Designing a minibinder against a SWIM-type domain-containing protein

The target is a SWIM-type domain-containing protein from Culicidae.

Target sequence: LESLFGRALLERAIALVYGKQPIVLYQTPDGSASLAEVPGSKFATVYKVLPTINFCACESFRGWVLQQKRQPTCKHVLATKLALVLNRIQIESIPEDKLIVLKKQLVEDSLKRRVSSGH

Starting binder: QNVLELIYIFRAVKELAKDLIKSKKGKEKVGKKIMKLLEKARKVLEEIEEIEEEEDDDDEERERRIRELEEQAIDLMQQILDLMDEALA

Predicted starting complex, target first:
């Protein structure tokens, strides 16, 4: 893992996995759909991550991953994957309607940032 | 600028649309509209990728074509989100 992601990125992701605020996986009761929320640096901020897609709306993902292509992913995506593998993720079952709203918020945030950055 | 970002956003929109259709919140008529818009957006993104692979370096014309297609893809995805708002209301 270190050779694939680098020591600094791995350490930051591990800090999120073992941090005071848990990474939360929201899922439907049957587990067929899910979305993770990873704590941000600022109080009460979270980053939404789809476990199935390598994407995050954070500045590191846009800059280092997408634009400069110097990292394969950001710490939020990596932390989500590690938390799932290590079984250190807080699982919350929610209704399908609420999960759809969370995913829509992710998409809306991503599109709004894209338009703002393009100006 | 970066079609890869649009591709990732498109994949998220597609996943969201699939969830909506599965949940029956995307009533059959709204779901069909969403699927049509998804296919249009997919084709637009494919066209951008094809233009980026061209060896011709007439840069201003290629950049103009790409920007127009990026705007179309974003507009299509916004239309999908609007339909989801209607379905979730």
């Amino acid at each position: 893992l270190e050779s694939l992601f680098g020591r600094a990125l791995l350490e930051r992701a591990i800090a999120l996995v073992y941090g005071k605020q848990p990474i939360v996986l929201y899922q439907t009761p049957d587990g067929s759909a899910s979305l993770a929320e990873v704590p941000g640096s600022k109080f009460a901020t979270v980053y939404k991550v789809l476990p199935t897609i390598n994407f995050c709306a954070c500045e590191s993902f846009r800059g280092w991953v997408l634009q400069q292509k110097r990292q394969p992913t950001c710490k939020h995506v990596l932390a989500t994957k590690l938390a799932l593998v290590l079984n250190r993720i807080q699982i919350e079952s929610i209704p399908e309607d609420k999960l759809i709203v969370l995913k829509k918020q992710l998409v809306e945030d991503s599109l709004k940032r894209r338009v703002s950055s393009g100006h | 600028q970066n079609v890869l970002e649009l591709i990732y956003i498109f994949r998220a929109v597609k996943e969201l649309a699939k969830d909506l259709i599965k949940s029956k919140k995307g009533k059959e008529k709204v779901g069909k509209k969403i699927m049509k818009l998804l296919e249009k957006a997919r084709k637009v993104l494919e066209e951008i990728e094809e233009i980026e692979e061209e060896e011709d370096d007439d840069d201003e014309e290629r950049e103009r074509r790409i920007r127009e297609l990026e705007e179309q893809a974003i507009d299509l995805m916004q239309q999908i989100l609007d339909l989801m708002d209607e379905a979730l209301a």

All structures and changes in binding described here come from computer prediction, and none has been measured.

1. L81D, in helix 3 of the binder, gives a predicted loss against the starting design. The leucine lies against target V107, E108 and L111. Aspartate gives up that packing and brings a negative charge close to E108, so lost nonpolar contact and charge repulsion probably both contribute. New contacts elsewhere, including a salt bridge from binder K27 to target D97, do not make up the difference, and the starting design stays.

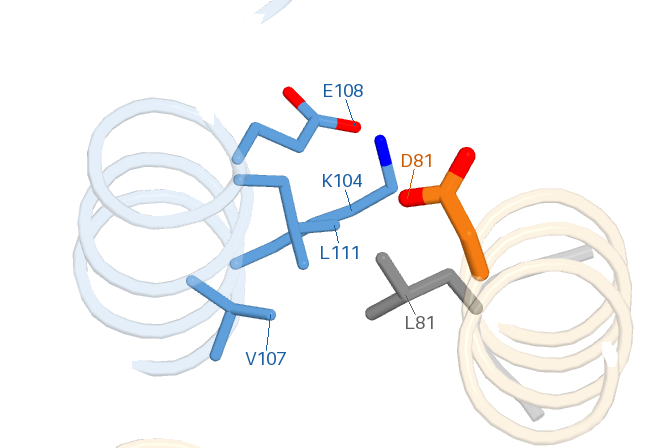
Binder replacement L81D near target K104, V107, E108 and L111, with the old side chain in gray, the new one in orange and target residues in blue. Here and below, any dashes link polar atoms that lie close in one sampled model; the text goes by what most predictions agree on, which may be fewer bonds.

2. Q78S/L81Y changes two helix 3 residues, and the result is a predicted loss. Binder Q78 only grazes target L111, and serine makes no lasting contact. Tyrosine at 81 still meets target E108 and L111 and adds a hydrogen bond to the E108 backbone, but it loses V107. The ring may fit this surface less well than leucine, although its effect cannot be separated from that of Q78S. Neither replacement is kept.

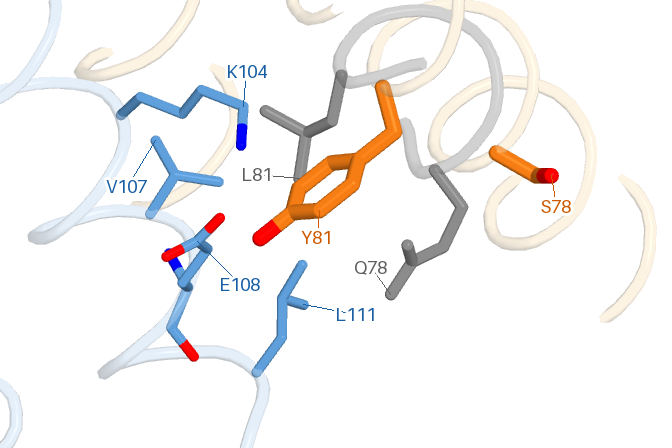
Binder replacements Q78S/L81Y, with target K104, V107, E108 and L111.

3. L16F, in helix 1, brings a predicted loss. The leucine rests on target I100, K103 and K104, a reminder that the carbon chain of lysine can serve as a packing surface. Phenylalanine keeps I100 and K104 but loses K103, and binder L81 comes away from target V107. The larger ring may disturb the fit of the neighbouring binder helix as well as its own. The starting design remains the best design so far.

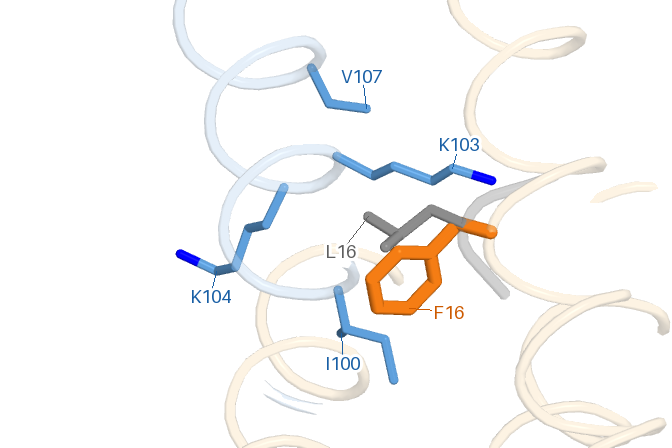
Binder replacement L16F among target I100, K103, K104 and V107.

4. L6P, early in helix 1, yields a predicted gain. The leucine touches target R114, whereas proline has no stable contact with the target, so the local contacts do not explain the result. Elsewhere, binder E5 gains packing against target R62, binder A12 meets target F55, and binder K24 takes over from K25 in the salt bridge to target D97. Proline restricts the backbone and may alter how the helix sits. L6P is carried forward.

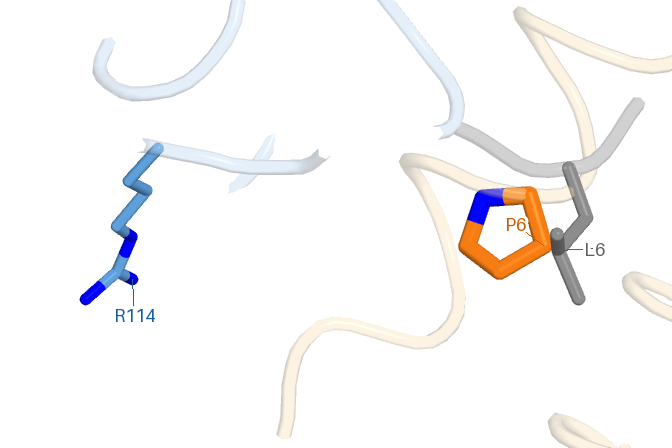
Binder replacement L6P, shown with target R114.

5. E5Q/L88Q places glutamine in helices 1 and 3, and causes a large predicted loss against the best design so far. Binder E5 lies against target R62 and forms a salt bridge with it, while neutral glutamine merely brushes target L66 and K69. Binder L88 exchanges its packing on target I100 for faint contact with I100 and K104, and binder M84 loses target K104. An ion pair and nonpolar packing disappear together, so either could be responsible. The variant is dropped.

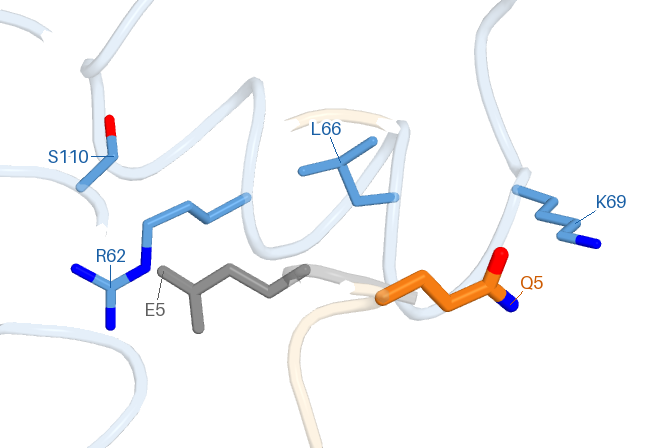
Binder replacement E5Q, with target R62, L66, K69 and S110.

6. L4M, near the start of helix 1, leaves predicted binding about the same. In the best design so far, this leucine only skims target V65, and methionine makes similarly light contact with target L66 and K69. Exchanging one loosely engaged nonpolar side chain for another appears to matter little. The binder keeps L4.

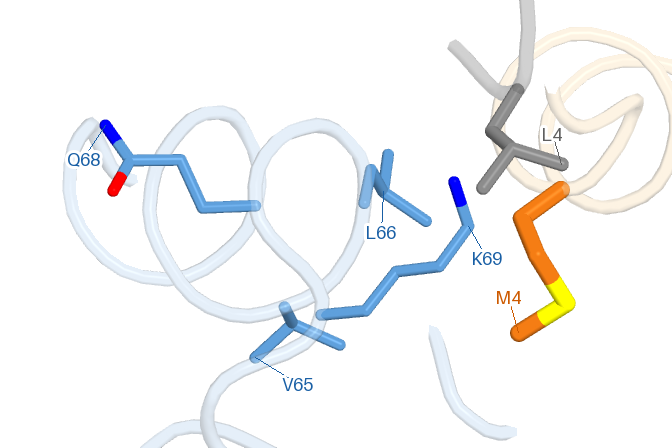
Binder replacement L4M beside target V65, L66, Q68 and K69.

7. L81E/D85A, on neighbouring turns of helix 3, produces a large predicted loss. Before the change, binder L81 sits against target K104, V107 and E108, while binder D85 forms a salt bridge with K104 and lies near the like charge of E108. The variant cannot be placed on the target with confidence, so its new contacts are unknown. Putting an acid in a packing position and removing a salt bridge are both plausible costs. Both replacements are discarded.

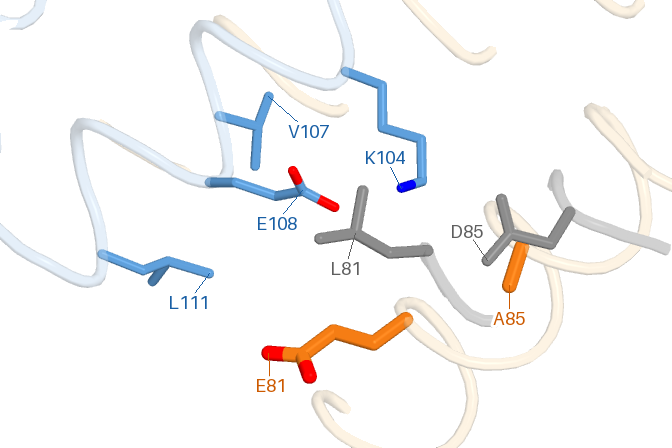
Binder replacements L81E/D85A, with target K104, V107, E108 and L111.

8. With L81N alone, the outcome is a large predicted loss. Again there is no reliable bound arrangement to compare with the leucine's packing on target K104, V107 and E108. Asparagine is close to leucine in size, but polar and uncharged. Charge repulsion therefore cannot account for every loss at binder position 81, and the broader inference is that the site prefers a well-fitting aliphatic side chain. L81 stays.

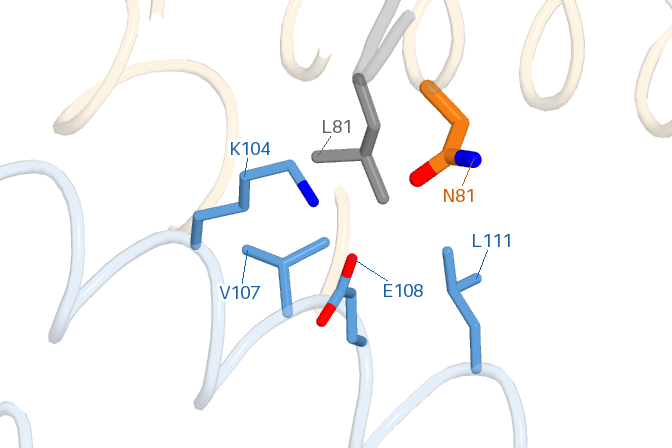
Binder replacement L81N, with target K104, V107, E108 and L111.

9. S23F, at the end of helix 1, gives a predicted gain. The small serine contacts only target E96. Phenylalanine retains that contact and extends to target T28, A33 and I100. The ring probably helps by covering nonpolar surface that serine cannot reach. S23F joins L6P in the best design so far.

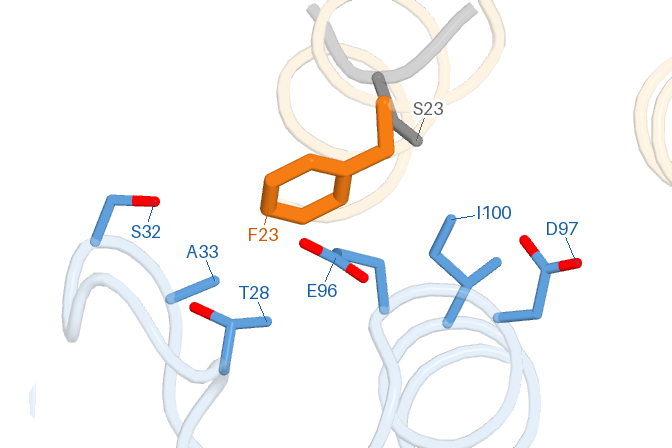
Binder replacement S23F among target T28, S32, A33, E96, D97 and I100.

10. N2G, in the binder's N-terminal loop, makes essentially no difference to predicted binding. Asparagine rests against target Q67, and glycine has no persistent contact. That contact appears to contribute little, as is common near a mobile chain end. The replacement is not adopted.

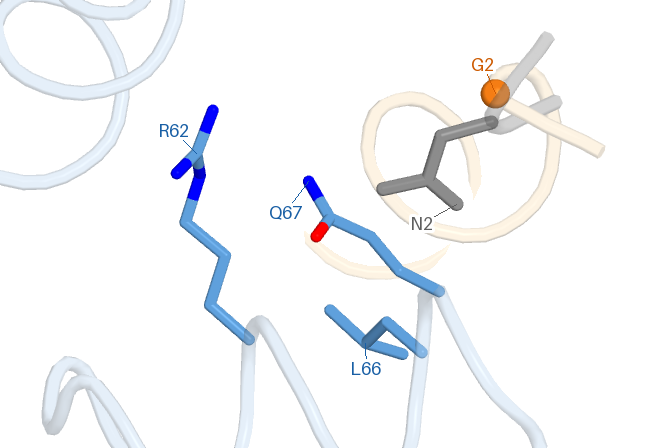
Binder replacement N2G, shown with target R62, L66 and Q67.

11. K22F, late in helix 1, is predicted to be roughly neutral. The lysine donates a hydrogen bond to target S32, while phenylalanine makes only glancing contact with target D30 and S32. Elsewhere, binder I74 gains packing on target L111. Unlike the ring at binder position 23, this one seems to find little surface to cover, so the value of an aromatic group likely depends on where it points. K22 is retained.

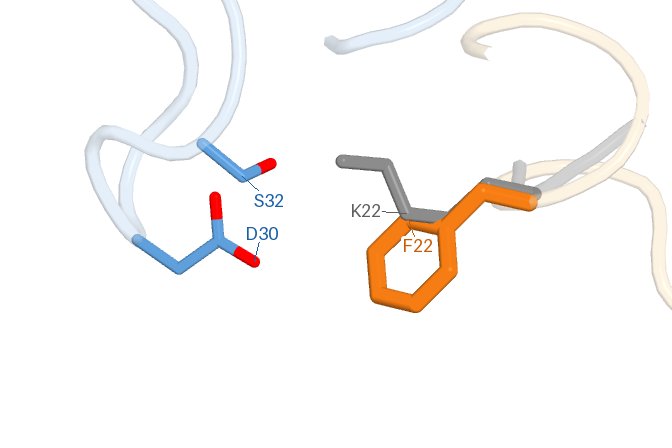
Binder replacement K22F beside target D30 and S32.

12. Q1S/L16I alters the N-terminus and helix 1, for a predicted gain. Neither residue at binder position 1 holds a contact with the target. At 16, isoleucine keeps target K103 and K104 but lets go of I100. In helix 3, binder I74 now meets target L111, and binder L88 adds target D97 and K104, while in helix 1 binder I9 and A12 lose target F55. The differently branched isoleucine may let helix 3 settle more closely, but no variant isolates it from Q1S. Both replacements are carried forward.

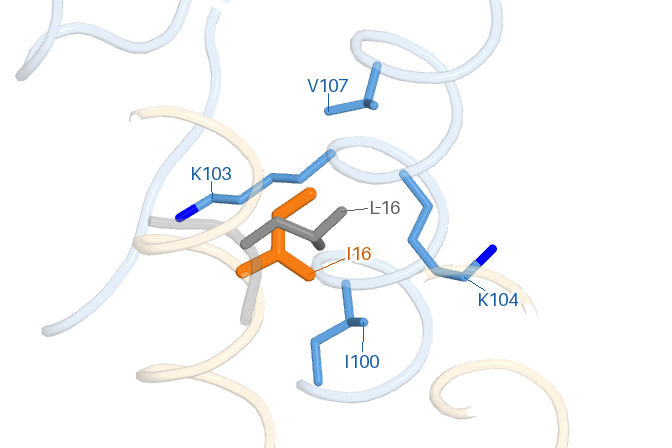
Binder replacement L16I among target I100, K103, K104 and V107.

13. F23L, at the end of helix 1, results in a predicted loss. In the best design so far, the ring covers target T28, A33 and E96. Leucine instead contacts target E96, D97 and I100, and D97 loses both its salt bridge with binder K24 and its packing with binder L88. Since serine and leucine each miss target T28 and A33, the reach and flat shape of phenylalanine seem to matter beyond its nonpolar character. F23 stays.

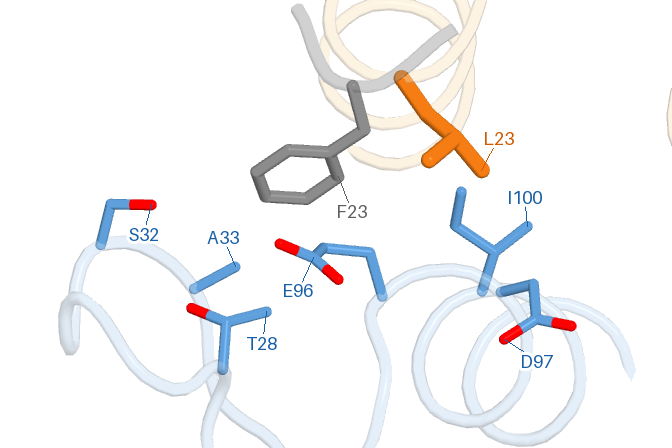
Binder replacement F23L among target T28, S32, A33, E96, D97 and I100.

14. For D19A, in helix 1, the prediction is a loss. Aspartate forms a salt bridge with target K103, which alanine trades for packing against target I100. Nearby, binder K22 loses its hydrogen bond to target S32, and binder F23 loses target T28 while gaining D97. The salt bridge may both attract the target and help position this end of the helix. The binder keeps D19.

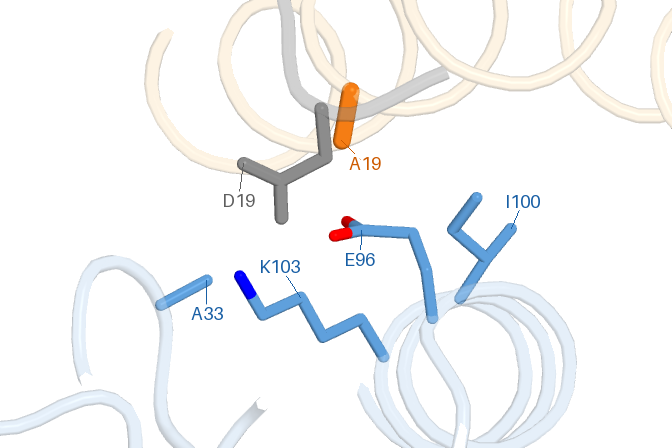
Binder replacement D19A, with target A33, E96, I100 and K103.

15. L4V/L88G, in helices 1 and 3, leads to a predicted loss. Valine at binder position 4 settles against target L66, where leucine only brushes L66 and K69. At 88, leucine lies across target D97, I100 and K104, and glycine maintains none of these contacts. The missing side chain at 88 is the likelier cause, though this pair alone cannot establish it. Neither replacement is kept.

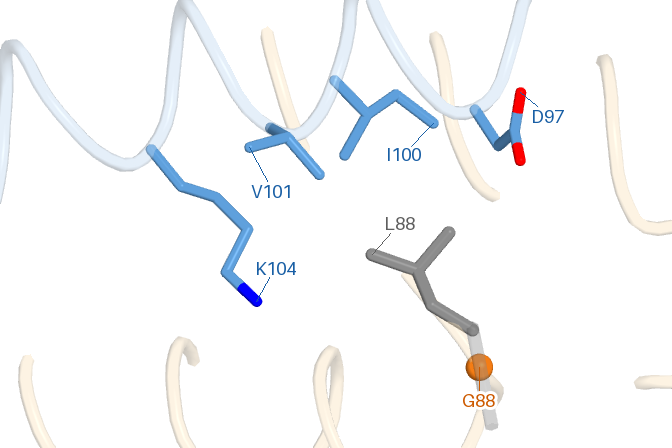
Binder replacement L88G from the paired variant, with target D97, I100, V101 and K104.

16. L88G by itself also gives a predicted loss. The leucine's packing on target D97, I100 and K104 shrinks to a faint touch on D97, and binder Y8 loses target F61. A new hydrogen bond from the backbone of binder A89 to target K104 does not compensate. L88G is thus enough to cause a predicted loss without L4V, probably through lost packing and perhaps because glycine loosens the helix end. L88 is retained.

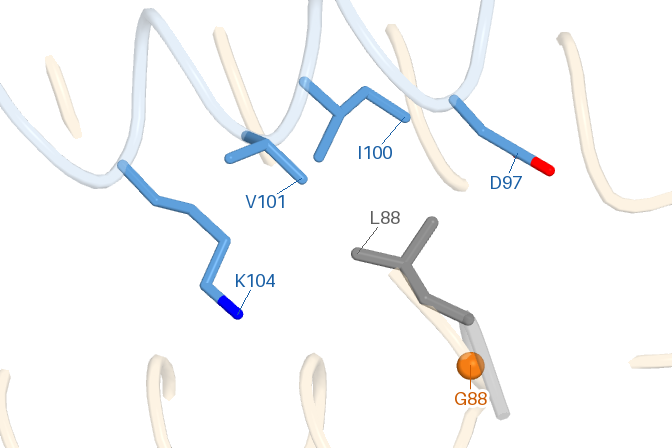
Binder replacement L88G alone, with target D97, I100, V101 and K104.

The best design overall is variant 12, which carries Q1S/L6P/L16I/S23F. It shows a large predicted gain over the starting design, and its interface is modelled with confidence.

Final binder: SNVLEPIYIFRAVKEIAKDLIKFKKGKEKVGKKIMKLLEKARKVLEEIEEIEEEEDDDDEERERRIRELEEQAIDLMQQILDLMDEALA

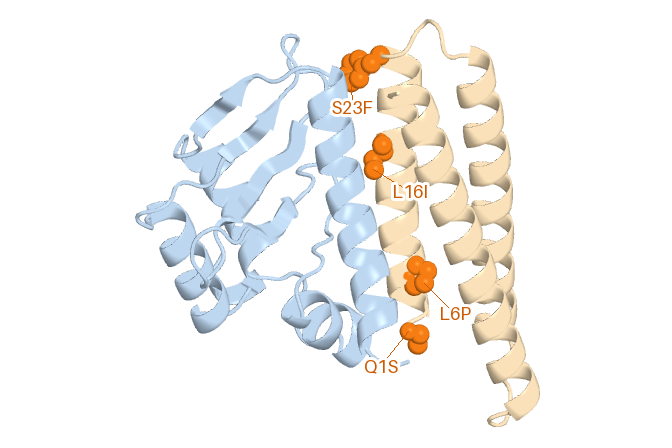
The whole final complex, with the target in pale blue, the binder in pale orange and the side chains at Q1S/L6P/L16I/S23F as orange spheres.

Against this target, the predictions favor aliphatic side chains from binder helices 1 and 3 along the target helix bearing I100, K103, K104, V107 and L111. Leucine is preferred at binder positions 81 and 88. Position 16 accepts leucine or isoleucine, with isoleucine favored when tested together with Q1S. At binder position 23, phenylalanine, which reaches target T28 and A33, is preferred to serine or leucine. Proline is favored at binder position 6, apparently for an indirect reason.

Around this packing, the predictions favor acidic binder residues facing basic target residues: D19 with K103 and, less certainly, E5 with R62 and D85 with K104, since those two were replaced only in paired variants. Binder Y8, I9, V13 and E15 also contact the target in the final model, but their preferences are untested. The single replacements at binder positions 2, 4 and 22 make little predicted difference. The changes to avoid, according to the predictions, are polar or acidic residues at binder position 81, a bulky ring at 16, a smaller side chain at 23, removal of the acid at 19 and glycine at 88.